# Editing a nanobody against G/U mismatch-specific DNA glycosylase

The starting design is a nanobody (VHH) that rests its three CDRs and part of its framework on a bacterial G/U mismatch-specific DNA glycosylase.

Target sequence: MSGATEGLEDILAEGLSVIFCGINPGLLAKAQGHHFAGRGNRFWRTLHLAGFTAQPVSPENDRSILGYHCGLTTVVARPTARADQLTAQEFEAVAVEFEQKIARYAPRHVAFLGKVAYAGLSGQKVIEWGLQPRTFGGAAAWVLPNPSGRNLAFTLEQLVAAYRQLHRAAR

Starting design: EVQLVESGGGLVQAGGSLRLSCVASGITGGLNFAAWYRQPPGNERDWVATIARGKTYYADSVKGRFTVSRDNAKNTLYLQMNSLEPEDTATYYCWDSDRRIWGQGTLVTVSS

Numbering runs sequentially along each chain and follows no antibody scheme. The site is a short target helix carrying R63, S64, L66, G67 and Y68, together with the loops beside it. CDR2 gathers around L66, CDR3 hydrogen-bonds to the end of the helix, and CDR1 leans on the loops. In the binder's framework, W47 lies against target N61, R63 and S64, Y37 hydrogen-bonds to Y68, and the R45 backbone bonds to Q55.

All structures are computed, and each outcome comes from comparing predicted interfaces, with nothing measured. Each design is a single edit to the incumbent, the best design so far.

## S97A

Binder S97, in CDR3, hydrogen-bonds to the backbone of target G67 and H69. With alanine there, predicted binding is weaker, and the edit is dropped. No reliable pose emerges, but losing the hydroxyl probably costs those bonds.

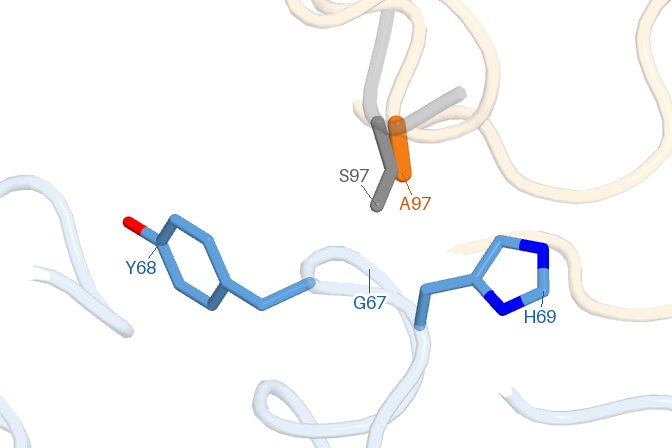
S97A near target G67, Y68 and H69, with the old side chain gray, the new one orange and target residues blue. Throughout, dashed lines are the polar contacts of just the one model drawn; some don't hold up in repeat predictions, and the text doesn't count them.

## F33Y

In CDR1, F33 nestles against target A13, L16 and H69. Tyrosine is expected to hurt badly, so phenylalanine stays. The new contacts are uncertain, though a hydroxyl may be hard to accommodate in this largely nonpolar spot.

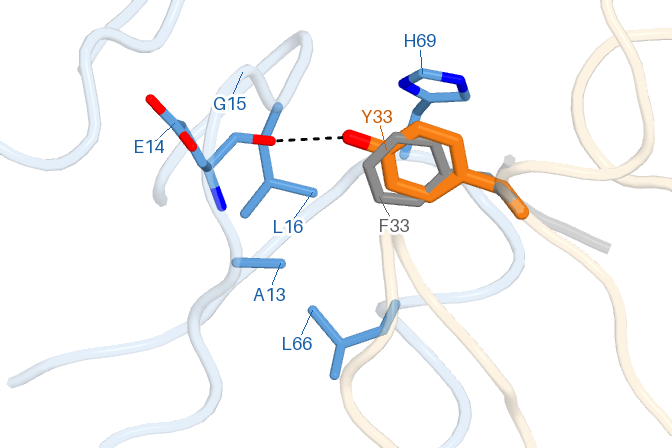
F33Y among target A13, L16, L66 and H69.

## R100Y

R100 of CDR3 only grazes target G51, F52 and H167. Predicted binding is much weaker with tyrosine, and the incumbent stands. The design cannot be placed with confidence, and such light original contacts do not explain the loss.

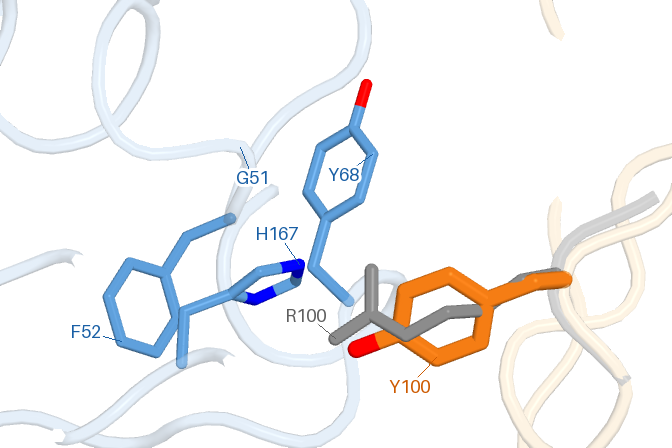
R100Y beside target G51, F52, Y68 and H167.

## A52G

The methyl group of A52, in CDR2, touches target L66. Removing it is expected to hurt greatly, and alanine is retained. The pose is unresolved, but glycine may both give up the nonpolar contact and loosen the loop.

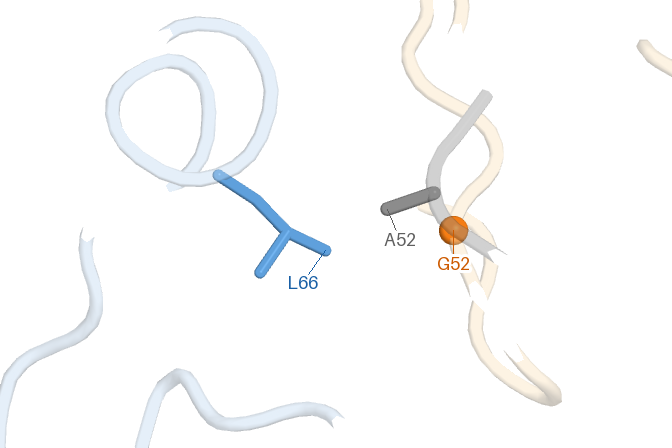
A52G next to target L66.

## A52T

This edit puts a larger, branched residue where binder A52 meets target L66. Predicted binding is far weaker, leaving the incumbent unchanged. There is no dependable pose to inspect. Taken with the glycine design, the result suggests a space that suits a methyl group and little more.

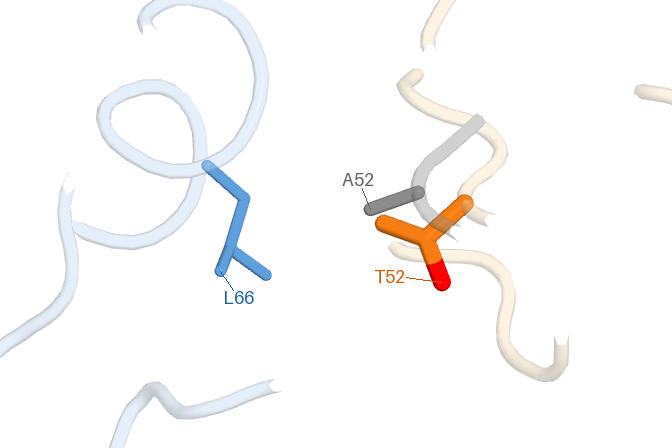
A52T next to target L66.

## R53Y

R53 in CDR2 lies along target E14 and hydrogen-bonds to its backbone. The switch to tyrosine is expected to hurt severely and is not kept. Its placement is uncertain, but a rigid, neutral ring probably cannot mimic a flexible, positive side chain beside an acidic residue.

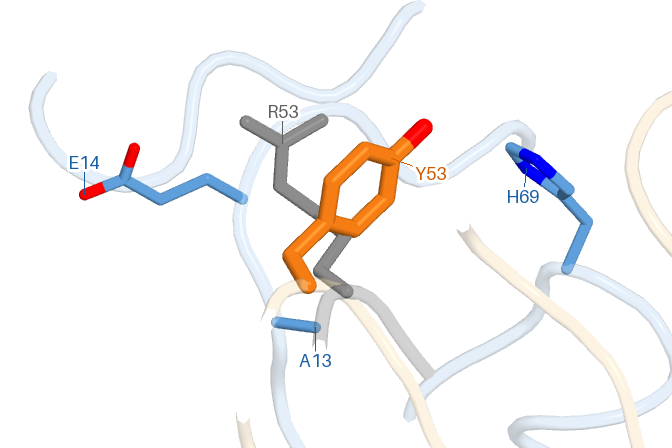
R53Y with target A13, E14 and H69.

## R53G

Here binder R53 loses the whole side chain that reaches target E14. Predicted binding is weaker, so arginine remains. Glycine makes no consistent target contact, although binder S97 now rests against target G67. Losing the E14 interaction is the likely cost, and tyrosine may have added a problem of fit on top of it.

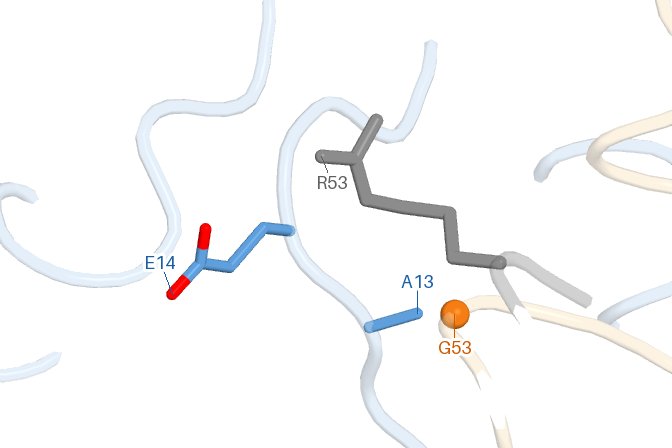
R53G with target A13 and E14.

## D98S

D98 in CDR3 hydrogen-bonds to target H69. Serine makes predicted binding much weaker and is set aside. No trustworthy pose results, but the shorter, uncharged side chain plausibly makes a poorer partner for the histidine.

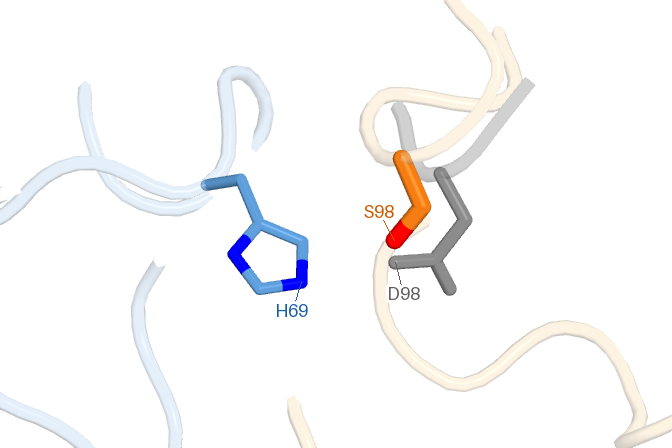
D98S laid onto the earlier design's pose, beside target H69.

## S97E

Glutamate replaces binder S97, the partner of the target backbone at G67 and H69. The edit is expected to hurt, and serine stays. The new contacts are unclear, though glutamate is longer and cannot donate a side-chain hydrogen bond as serine can, either of which could matter.

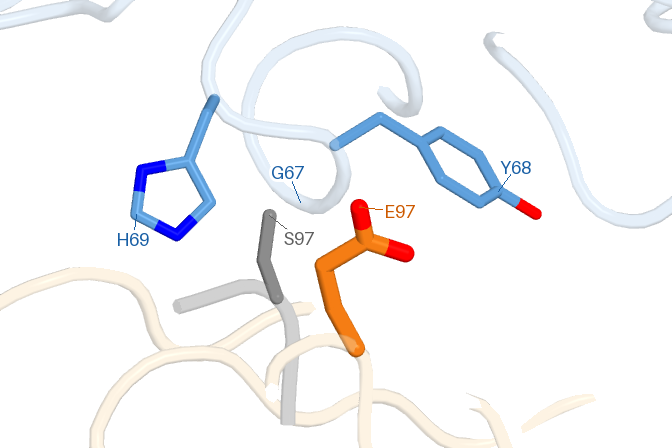
S97E near target G67, Y68 and H69.

## S97K

This design puts a positive charge where binder S97 bonds to target G67 and H69. Predicted binding is far weaker, and the starting design remains the incumbent. Again the pose is unreliable. Since long side chains of either charge lose ground, size and hydrogen-bond geometry probably matter more here than charge.

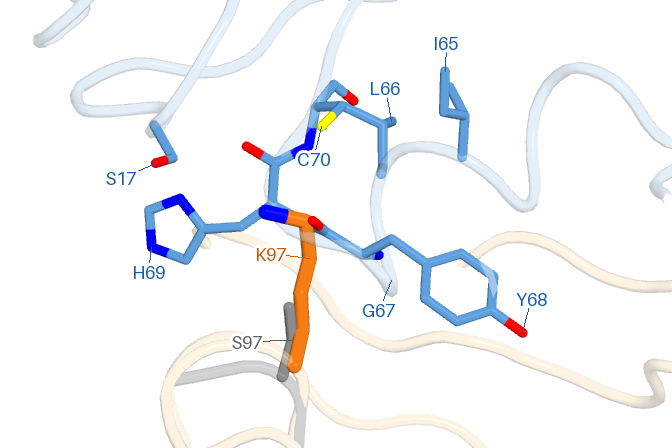
S97K laid onto the earlier design's pose, with target S17 and I65 through C70.

## Y57E

Y57 in CDR2 rests against target R63 and L66. With glutamate, predicted binding is stronger, and this design becomes the incumbent.

E57 still lies against R63 and now forms a salt bridge with it, while giving up the L66 contact. Elsewhere, binder K55 gains a hydrogen bond to the target L12 backbone but also comes near the like-charged R63. Binder W95 picks up target A54, and binder S97 loses its bond to the H69 backbone. Pairing the arginine with an opposite charge probably outweighs the lost ring contact, and the glutamate may also ease repulsion between R63 and K55.

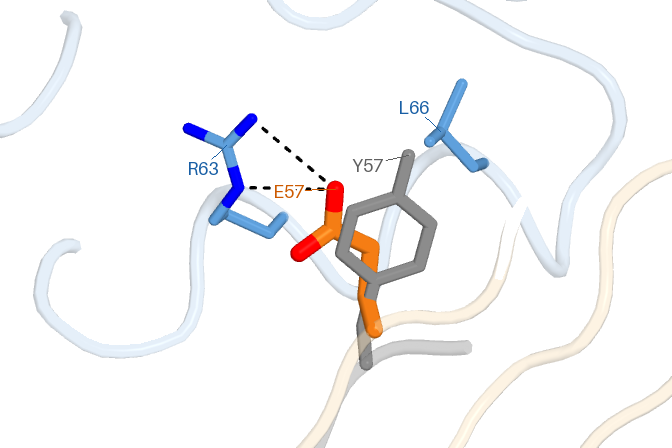
Y57E facing target R63 and L66.

## F33Y on the Y57E background

In the incumbent, binder F33 touches target L16 and H69. Adding the hydroxyl in this setting is expected to hurt greatly, so only Y57E goes forward. The nanobody adopts a different pose, with Y33 against target L27, K30 and A31. That relocation fits the idea that the original site tolerates tyrosine poorly, and it shows that new contacts need not mean a better design.

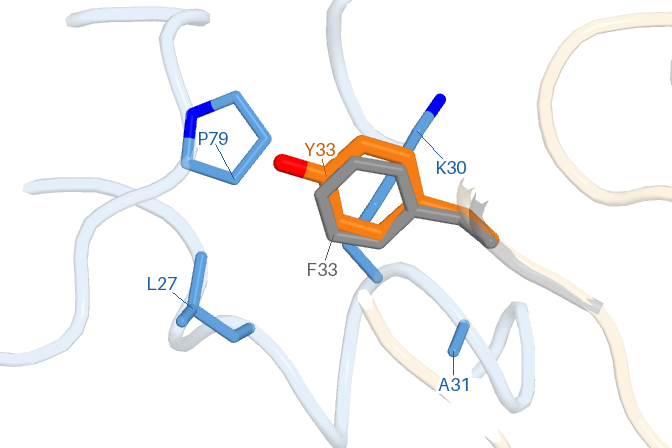
F33Y with the old binder laid onto the new pose, near target L27, K30, A31 and P79.

## T50F

T50 is another CDR2 residue in contact with target L66. Predicted binding is much weaker with phenylalanine, and the edit is discarded. The design has no well-defined pose. Although leucine is a natural partner for a nonpolar ring, there is probably too little room for one here.

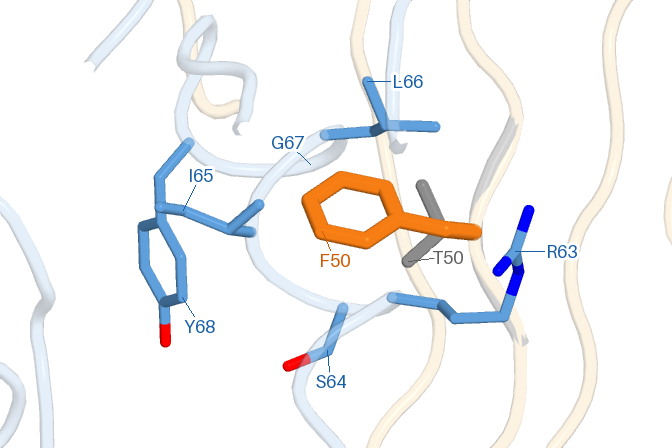
T50F laid onto the earlier design's pose, against target R63 through Y68.

## A52I

Isoleucine adds purely nonpolar bulk where binder A52 touches target L66. It is expected to hurt substantially, and the incumbent holds. The new contacts cannot be assigned reliably. With glycine, threonine and isoleucine all far behind alanine, close fit seems to count for more than hydrophobicity.

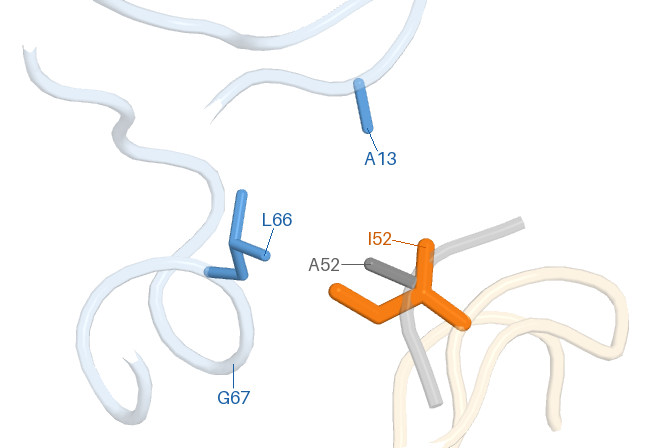
A52I near target A13, L66 and G67.

## S97G

In the incumbent, binder S97 hydrogen-bonds to the target G67 backbone and touches Y68. Glycine gives weaker predicted binding and is not carried forward. The pose changes, leaving G97 only brushing target G137 and G138. All the replacements tried here are consistent with a need for a short hydrogen-bonding side chain at the end of the helix.

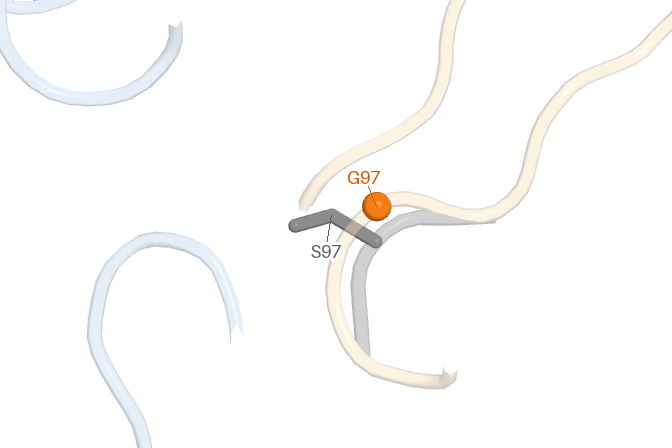
S97G with the old binder laid onto the new pose and no target residue close enough to draw.

## K55R

K55 in CDR2 hydrogen-bonds to the target L12 backbone, touches L66 and sits near the positive R63. Arginine is expected to help, and the edit joins Y57E in the incumbent.

R55 keeps the L12 and L66 contacts, adds a hydrogen bond to the target D10 backbone, and no longer crowds R63. Target R63 gains a bond from the binder's Y58 backbone and a salt bridge with binder D60, though binder K63 brings a like charge close. Binder W95 loses target A54, and binder R100 loses a bond to the target G51 backbone. Arginine's broad guanidinium group probably spans the loop's backbone better than lysine's amine, and the rearrangement around R63 may contribute too.

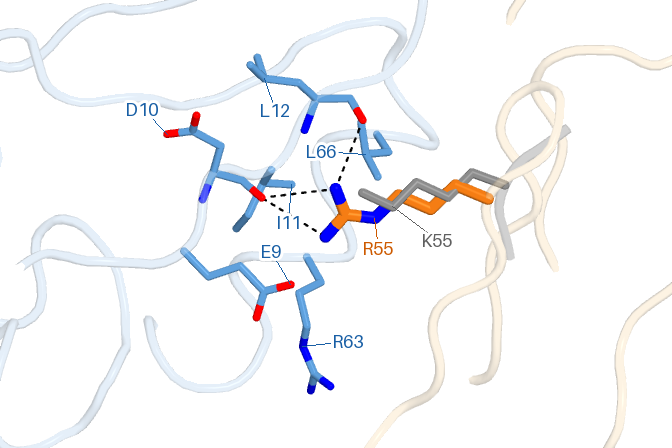
K55R beside target E9 through L12, R63 and L66.

## Y57E+K55R

The best design overall is Y57E+K55R. Its predicted binding is much stronger than that of the starting design, and its interface is modelled with confidence.

Final design: EVQLVESGGGLVQAGGSLRLSCVASGITGGLNFAAWYRQPPGNERDWVATIARGRTEYADSVKGRFTVSRDNAKNTLYLQMNSLEPEDTATYYCWDSDRRIWGQGTLVTVSS

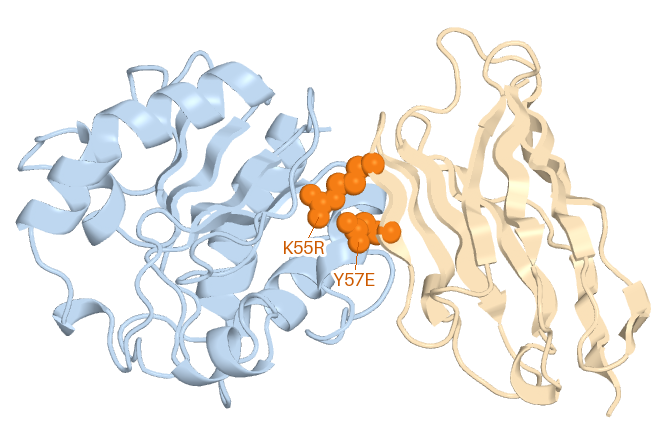
The whole final complex, with the target pale blue, the binder pale orange and the Y57E+K55R side chains as orange spheres.

## What this target wants from a binder

The predictions favor a close fit around target L66, flanked by well-matched polar contacts. In CDR2, that means alanine at 52 and a compact threonine at 50 against L66, glutamate at 57 to pair with target R63, and arginines at 53 and 55 to reach the target backbone at E14, D10 and L12.

Near target H69, they favor phenylalanine at binder position 33, serine at 97 for backbone hydrogen bonds, and aspartate at 98 for the histidine itself. Arginine is preferred to tyrosine at binder position 100, for reasons the contacts leave unclear. Binder Y37, R45, W47 and W95 touch the target in both the starting and final designs, but no edit tests them.

The predictions argue against adding bulk at binder positions 50, 52 or 97, trimming the side chains at 52, 53, 97 or 98, and placing tyrosine at 33, 53 or 100.